# Design review: a minibinder against a Chloroflexota gluconate 2-dehydrogenase subunit 3 family protein

The binder covers a broad, mostly helical face of this protein. A central helix presents tyrosines, an asparagine and an arginine, with hydrophobic patches, charged residues and loops to either side. All structures and binding outcomes here are computational estimates, and none has been tested in the laboratory.

Target sequence: MKTLSKTNSDTLAVIADLIIPREGTLPSPTDINIVEHIDDSISRTPRLIRLFVEGLKDIEGKDFLILKEKEQIDFLEKYESSHNLFFNELIRHTYNGYYTNPMVIKAIGMTGLPPQPTGYDLEQGENFKLLEKVRDRGQIWRNP

Starting binder, 75 residues in three helices: MEESRKEIEAFLNAAYHFRRNEERIKALHKKLFLSYFRLILERYDFDFLAPLIDYLLESMSEEYREVIEEVRRRQ

This is the structural model for those sequences.
């Protein structure tokens, strides 16, 4: 880890796996090294580094890791409401890393498709068209 | 650019997963996906997202429509 301490990483791993638990053939975030992915994705943005380090430290200081799973879930639901800035970035980076992972893409039933961006079938053609517009326009997160 | 492209790709794949498997997906996972959906709607232009929004609304629960209307009212 370049940015997160070991304790931060352990806490984040538990949180990520509660957000997206393993189910059937669907891997959990820790099965696909989500913590390493998140650490890399925040590493160049001092504001994000501060949000994650401080947010994870706050959760750790509230004895999150020794709670039972049901209590951890209840904790996170309440934490989202009270710490929205950090939790929004946590959700965003977790989902961005998880749903772009090749193992996850395979597990959700997109196997047998050609490599992206050209690989979607007709049912998914609208999703591919949207992604293609993103690539062609270059600026999709701001109103022109 | 690359981060935005990755985010849109993640959202497309997540939407595909939820559309086909919503009844099997755990409640916390679905709740937080709705939060993620709200973040995407707030970050990107509605006109750009319209085909994906239509895709989600065609097959999915009223909760997605409610999030869309909430975000539109704030803009």
């Amino acid at each position: 880890m370049k940015t997160l301490s070991k304790t931060n990483s352990d806490t984040l791993a538990v949180i990520a796996d509660l957000i997206i638990p393993r189910e059937g053939t669907l891997p959990s975030p820790t099965d696909i090294n989500i913590v390493e992915h998140i650490d890399d994705s925040i590493s160049r943005t001092p504001r994000l580094i501060r949000l994650f380090v401080e947010g994870l430290k706050d959760i750790e200081g509230k004895d999150f890791l020794i709670l039972k799973e049901k209590e951890q879930i209840d904790f996170l639901e309440k934490y989202e409401s009270s710490h929205n800035l950090f939790f929004n970035e946590l959700i965003r980076h977790t989902y961005n890393g998880y749903y772009t992972n090749p193992m996850v893409i395979k597990a959700i039933g997109m196997t047998g498709l050609p490599p992206q961006p050209t690989g979607y079938d007709l049912e998914q053609g609208e999703n591919f068209k949207l992604l293609e517009k993103v690539r062609d326009r270059g600026q999709i997160w701001r109103n022109p | 650019m690359e981060e935005s492209r990755k985010e849109i790709e993640a959202f497309l794949n997540a939407a595909y997963h939820f559309r086909r498997n919503e009844e099997r997906i755990k409640a916390l996972h679905k709740k937080l996906f709705l939060s993620y959906f709200r973040l995407i709607l707030e970050r990107y232009d509605f006109d750009f997202l319209a085909p994906l929004i239509d895709y989600l609304l065609e097959s999915m629960s009223e909760e997605y429509r409610e999030v869309i209307e909430e975000v539109r009212r704030r803009q």

Each step changes the template, meaning the best design so far, and is compared with it. Changes always refer to binder residues.

## Around the target's central helix

Step 1 is A10->L, in helix 1, where alanine sits against target N96 and Y99. The modelled interaction gets much weaker, so the template stays. Leucine keeps only N96, the binder moves, and its K6 and E7 lose contacts with target T100, R92 and N96. There is probably too little room here for a larger side chain.

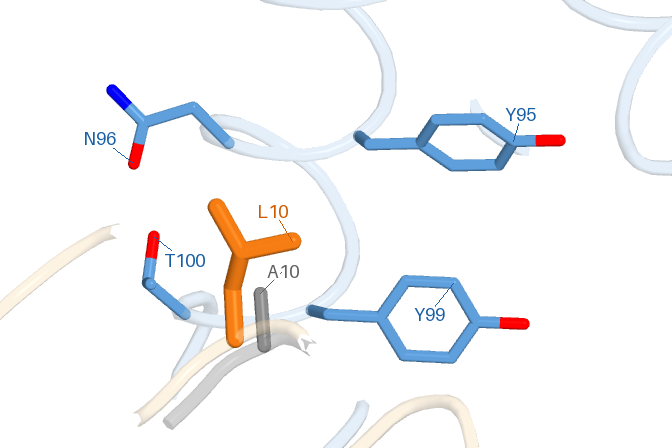
A10->L beside target Y95, N96, Y99 and T100, with the old side chain gray, the new one orange and target residues blue. Only one of the repeated predictions is pictured each time, with dashes for its possible hydrogen bonds; the text counts only contacts that most of the models share.

Step 2 combines R5->E/K6->R/Y16->E/R43->E. In the template, R5 touches target V134 and R135, K6 meets T100, Y16 contacts I108, G109, M110 and Q124, and R43 faces the like charge of R92. Predicted binding is about level, and the set is not kept. E5 and E43 form salt bridges with target R135 and R92, and R6 hydrogen-bonds to T100, while E16 leaves the interface. These effects may cancel.

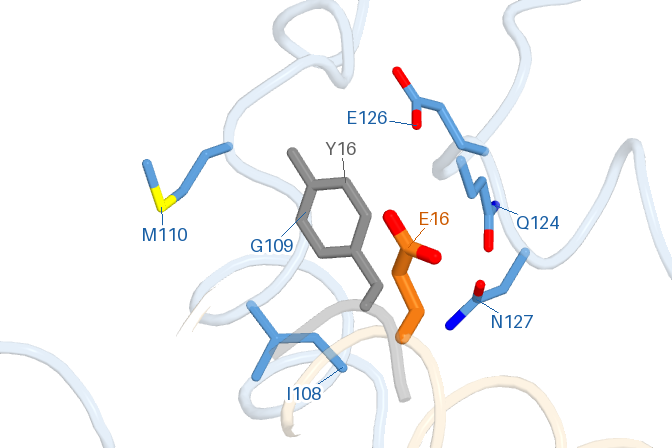
Y16->E near target I108, G109, M110 and Q124.

Step 3 tries R43->Q alone, removing the helix 2 charge next to target R92. The variant scores about even with the template in the model and is set aside. Glutamine only grazes R92, which suggests that the apparent repulsion costs little.

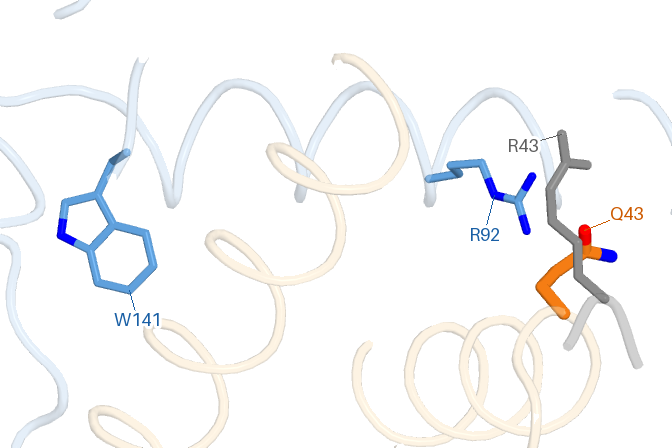
R43->Q with target R92 and W141.

Step 4 is Y36->F. This helix 2 tyrosine lies against target I91, R92 and Y95 and hydrogen-bonds to N96. The result is a predicted gain, and it becomes the template. Phenylalanine keeps the ring's packing but loses the hydrogen bond, and binder E7 also loses its bond to N96. The contacts do not explain the gain; perhaps burying the hydroxyl costs more than its bond returns.

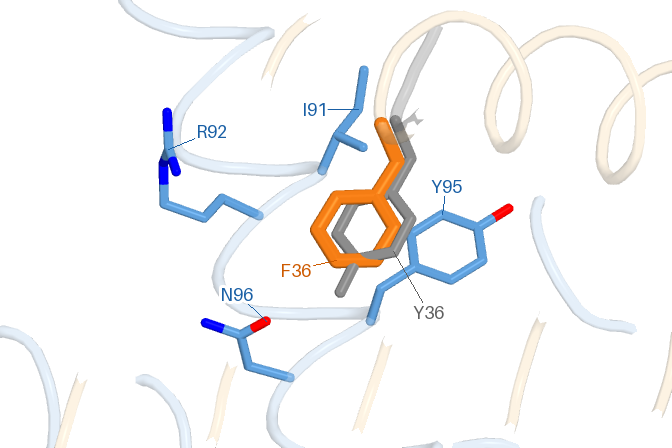
Y36->F among target I91, R92, Y95 and N96.

## Along binder helices 1 and 2

Step 5 makes M1->Q/E9->Q/F33->N/L39->F. M1 brushes target G138 and W141, E9 touches T100, F33 rests on Y95 and bonds to it through the backbone, and L39 meets N88. A large predicted loss follows, and the changes are dropped. The binder repositions, with Q9 still at target T100, N33 adding a hydrogen bond to Y95 and F39 moving to R92. Losing one ring and adding another may disturb how helix 2 sits, but no change is isolated.

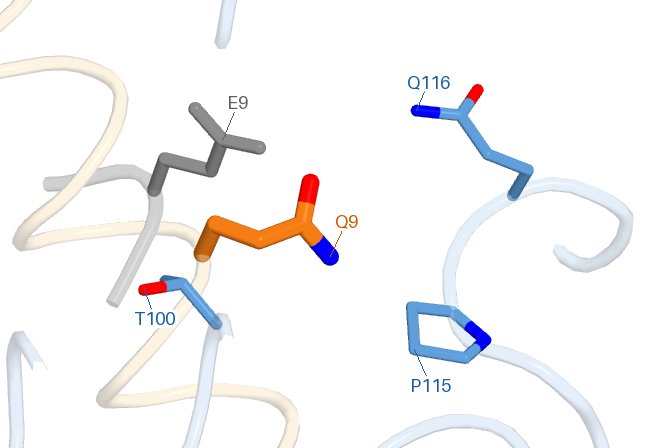
E9->Q near target T100, P115 and Q116.

Step 6 is L12->E, replacing a helix 1 leucine that touches target L130 and L131. Modelled binding hardly moves, and the template stands. Glutamate keeps the L131 contact, and binder E7 regains its bond to target N96. This position seems exposed enough to accept a charge.

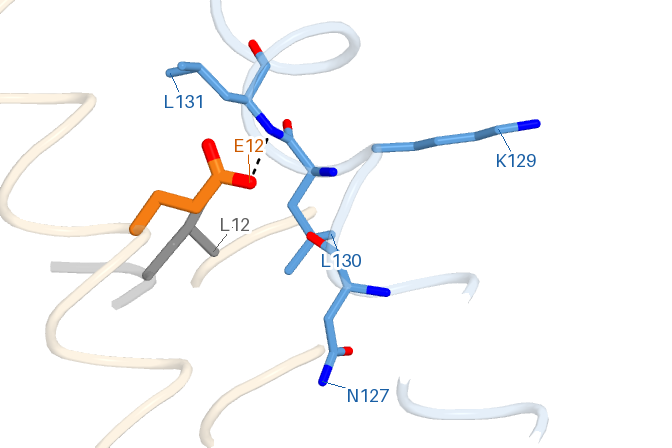
L12->E beside target N127, K129, L130 and L131.

Step 7 applies K6->M/A10->P/R19->K/D47->I. K6 touches target T100, A10 touches N96, R19 pairs with E123, and D47 has no lasting partner. The variant scores far below the template in predicted binding and is discarded. Proline contacts target N96, Y99 and T100, but the binder shifts, the E123 salt bridge goes, and neither M6 nor E9 holds T100. Proline lacks the backbone NH that a helix relies on, making it a plausible culprit.

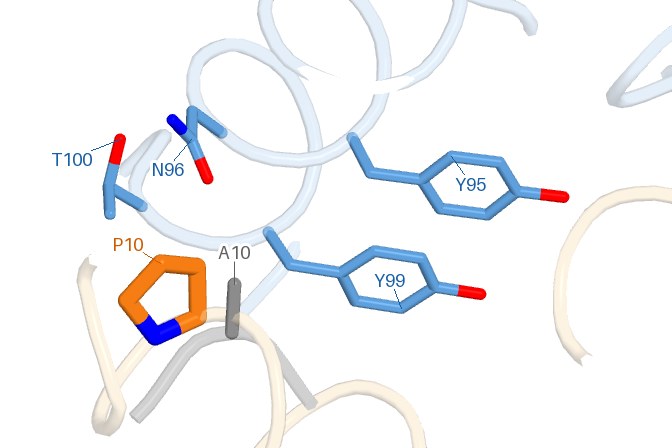
A10->P against target Y95, N96, Y99 and T100.

Step 8 is A14->E/R19->Q/L28->F/F33->L. A14 lies on target Y99, R19 pairs with E123, L28 nestles among L18, I19, I73 and E77, and F33 meets Y95. The modelled interaction gets far weaker, and nothing is carried forward. The binder cannot be placed reliably, so its new contacts are unknown. Crowding at 14 or 28, or losing the ring at 33, could each contribute.

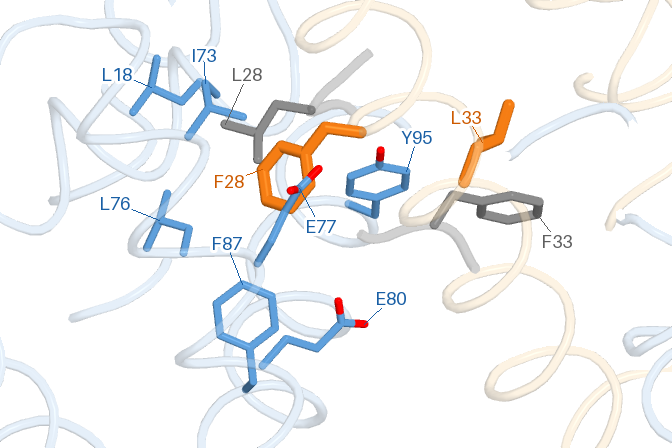
L28->F/F33->L with target L18, I73, E77, F87 and Y95.

Step 9 brings L12->E/L28->R/K31->R/A50->R. L12 touches target L130 and L131, L28 occupies the L18, I19, I73 and E77 patch, K31 touches E77 and pairs with E80, and A50 is off the interface. This time the modelled interaction gets stronger, and all four enter the template. In an adjusted pose, R28 hydrogen-bonds to the target L18 backbone while lying along I73, and R31 keeps the E80 salt bridge. E12 makes only glancing contacts and R50 none. Since L12->E alone is neutral, the arginines are likelier contributors, with 28 and 31 suiting an acidic neighbourhood.

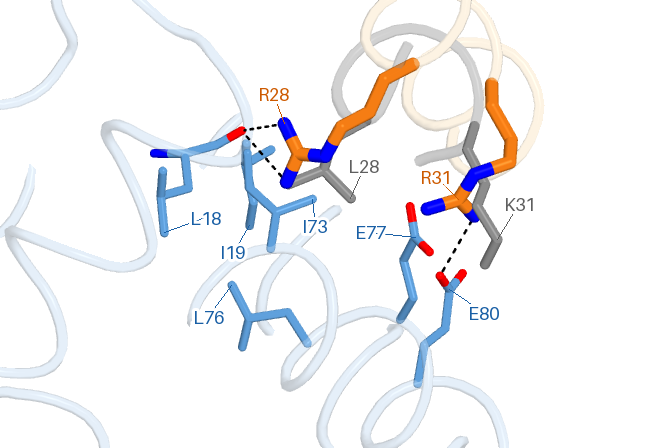
L28->R/K31->R near target L18, I73, E77 and E80.

## Target R92, Y95 and N96 and their surroundings

Step 10 changes three helix 1 neighbours, E7->F/E9->Y/A10->D. E7 forms a salt bridge with target R92 and a hydrogen bond with N96, while E9 touches T100 and A10 touches N96. The predicted loss is large, and the template is retained. No dependable binding arrangement emerges. Removing E7's polar pairing while enlarging position 10 is a reasonable explanation, though the effects cannot be separated.

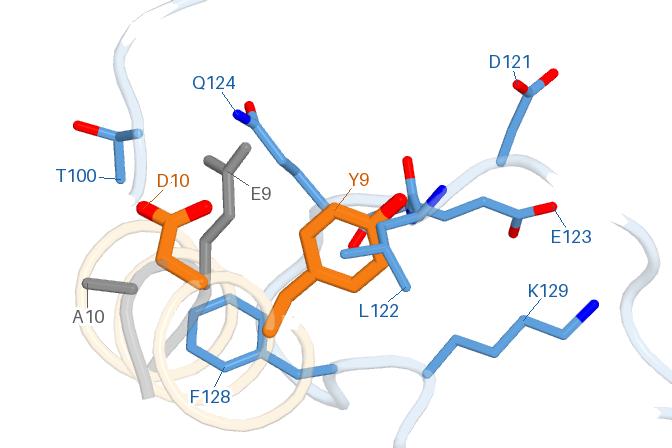
E9->Y/A10->D laid onto the earlier design's pose, with target T100, D121, E123 and Q124.

Step 11 is E7->R/F48->R/E58->Q. E7 holds target R92 and N96, whereas in helix 3 F48 currently just skims L130 and E58 has no regular contact. In the model this scores well below the template, a large drop, and is not adopted. The binder moves, R7 puts a positive charge beside target R92, R48 finds no partner, and Q58 brushes P117. Turning a salt bridge into a repulsion probably contributes.

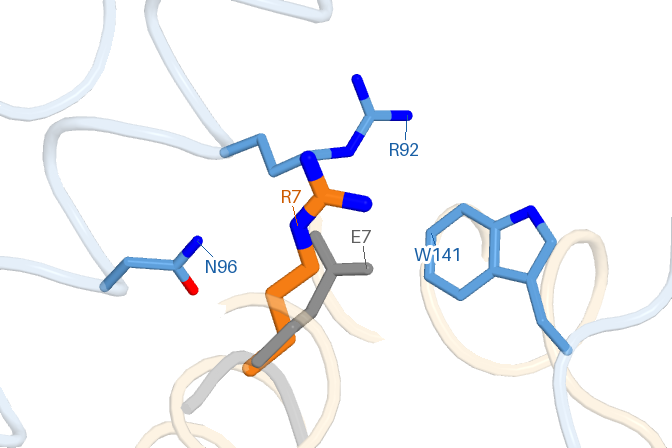
E7->R facing target R92, N96 and W141.

Step 12 joins R5->K/E7->F/F36->I/Y55->N. R5 is free of the target here, E7 engages target R92 and N96, F36 sits against I91, R92 and Y95, and Y55 touches P115. The modelled interaction again gets much weaker, leaving the template as it is. In the altered pose, F7 touches target R92, Y95 and N96 without any polar pairing, I36 trades R92 for I19, and N55 loses P115. Nonpolar contact appears a poor substitute for the glutamate, although the other changes may share the cost.

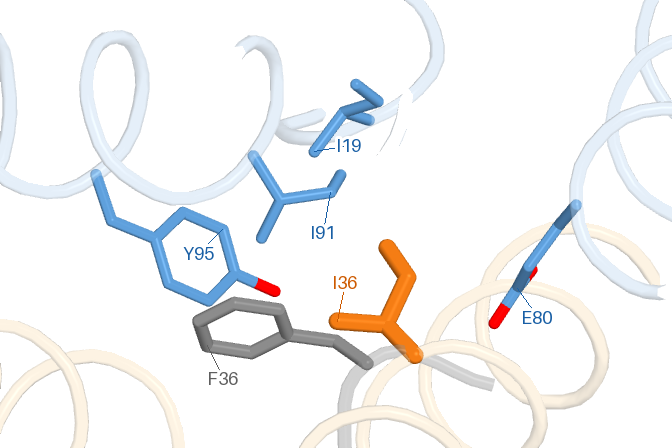
F36->I with target I19, E80, I91 and Y95, the old binder laid onto the new pose.

Step 13 makes E3->D/Y16->M/F36->M/P51->E. E3 has no stable partner. Y16 now spans target I108 and the G112 to P115 loop, with hydrogen bonds to its backbone, F36 meets I91, R92 and Y95, and P51 touches L130. The set brings a large predicted loss and is dropped. The binder resettles, with M16 only brushing target I108, E51 moving to R137, and M36 keeping its three neighbours. A flexible chain may fill position 36 less well than a ring, but the changes at 16 and 51 could also matter.

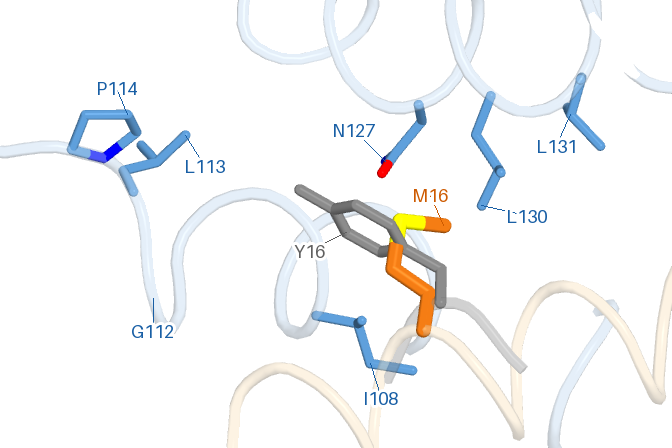
Y16->M near target I108, G112, L113 and P114.

## The flanks, at target I19, G112 and L130

Step 14 is R5->E/H29->A/L32->Y. R5 has no consistent contact, while in helix 2 H29 touches target P21 and L32 touches I19. The variant scores above the template in predicted binding and replaces it. With the binder reseated, E5 touches target L131 and pairs with R135, A29 keeps P21, and Y32 reaches I19, F87 and I91. The ring may cover this hydrophobic patch better, with alanine making room. The same E5 salt bridge appears without a net gain in step 2, so its share is uncertain.

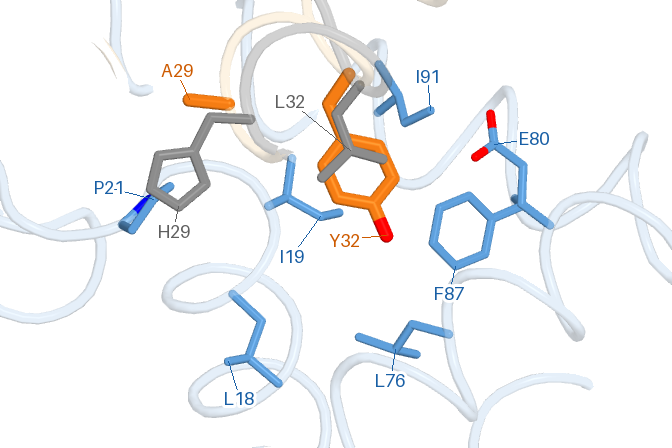
L32->Y/H29->A among target I19, P21, F87 and I91.

Step 15 combines R20->K/R43->E/F48->G/I53->A. R20 bonds to the target G112 backbone and touches L113, R43 is near R92, F48 now lies across L130, K133, V134 and I140, and I53 is off the interface. The modelled interaction gets weaker, so the template holds. K20 lets go of the loop and G48 retains only faint contacts, while E43 pairs with target R92 and binder E5 loses its salt bridge. Removing the large hydrophobic side chain at 48 is a likely cost.

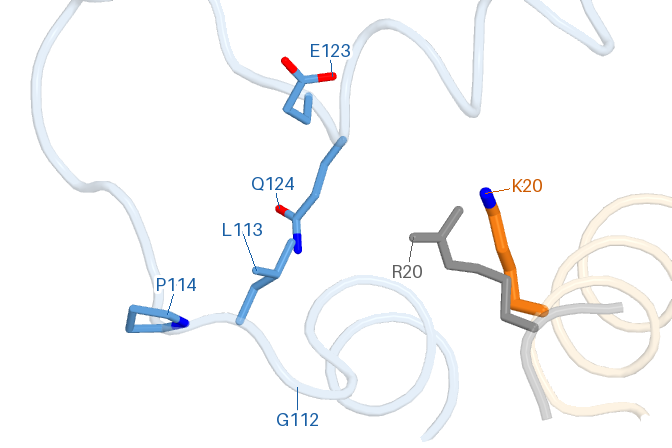
R20->K beside target G112, L113 and P114.

Step 16 tries Y16->K/R20->L/L52->M. Y16 here touches only target I108, R20 holds G112 and L113, and L52 meets L130. Predicted binding is essentially unchanged, and the variant is not kept. K16 turns to target N127, L20 disengages, and M52 stays on L130. The contacts around target I108 and G112 seem dispensable in this template.

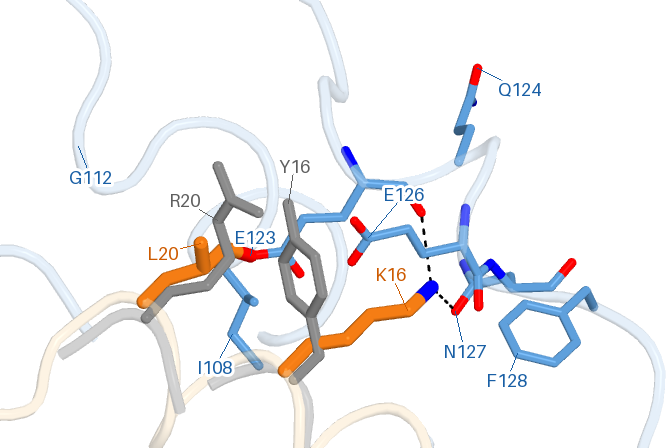
Y16->K/R20->L near target I108, G112, Q124 and N127.

Step 17 is I8->V/E9->K/R20->K/K26->N. The old residues touch target L130, T100, the G112 loop and P21, respectively. The model shows no clear gain or loss, and the template remains. V8 and K20 lose their contacts, N26 skims target P21, and K9 still reaches T100 despite the reversed charge. These positions look peripheral, and the tolerance of R20->K points to the other changes in step 15 as the source of that loss.

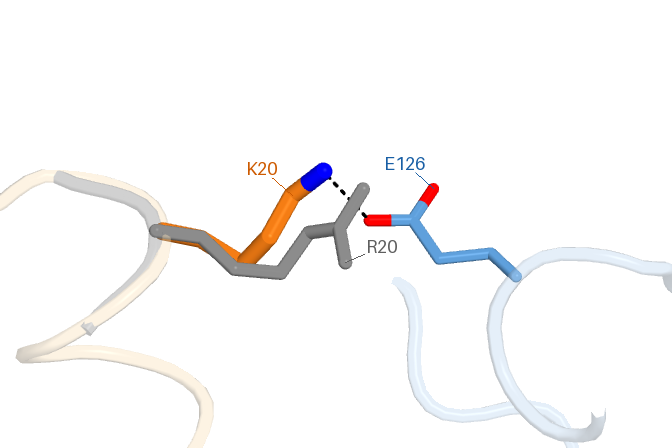
R20->K with target E126, the old binder laid onto the new pose.

## What this target wants

The best design is the template from step 14, which carries R5->E/L12->E/L28->R/H29->A/K31->R/L32->Y/Y36->F/A50->R. It scores far above the starting binder in predicted binding, and its interface is modelled with confidence.

Final sequence: MEESEKEIEAFENAAYHFRRNEERIKARAKRYFLSFFRLILERYDFDFLRPLIDYLLESMSEEYREVIEEVRRRQ

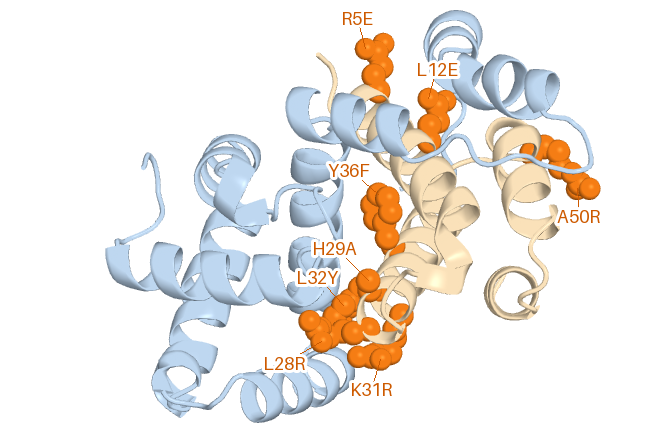
The whole final complex, with the target pale blue, the binder pale orange and side chains that differ from the start as orange spheres.

The predictions favor aromatic side chains on binder helix 2: F36 against target I91, R92 and Y95, F33 on Y95, and Y32 over I19, F87 and I91. On helix 1 they favor a small residue at 10 and glutamate at 7, paired with target R92 and N96. Only the preferences for phenylalanine over tyrosine at 36 and alanine over leucine at 10 rest on single changes; the others are inferred from groups.

On one flank, the favored design has binder R28 at the target L18 backbone, R31 near target E77 and E80, and a small residue at 29. On the other, it keeps hydrophobic F48 across target L130, K133, V134 and I140, with binder E5 facing R135.

Binder positions 9, 12, 20 and 43 appear tolerant, and adding a salt bridge at 43 brings no evident predicted benefit. The predictions argue against bulk or proline at 10, giving up the acid at 7, and stripping the rings from 33, 36 or 48.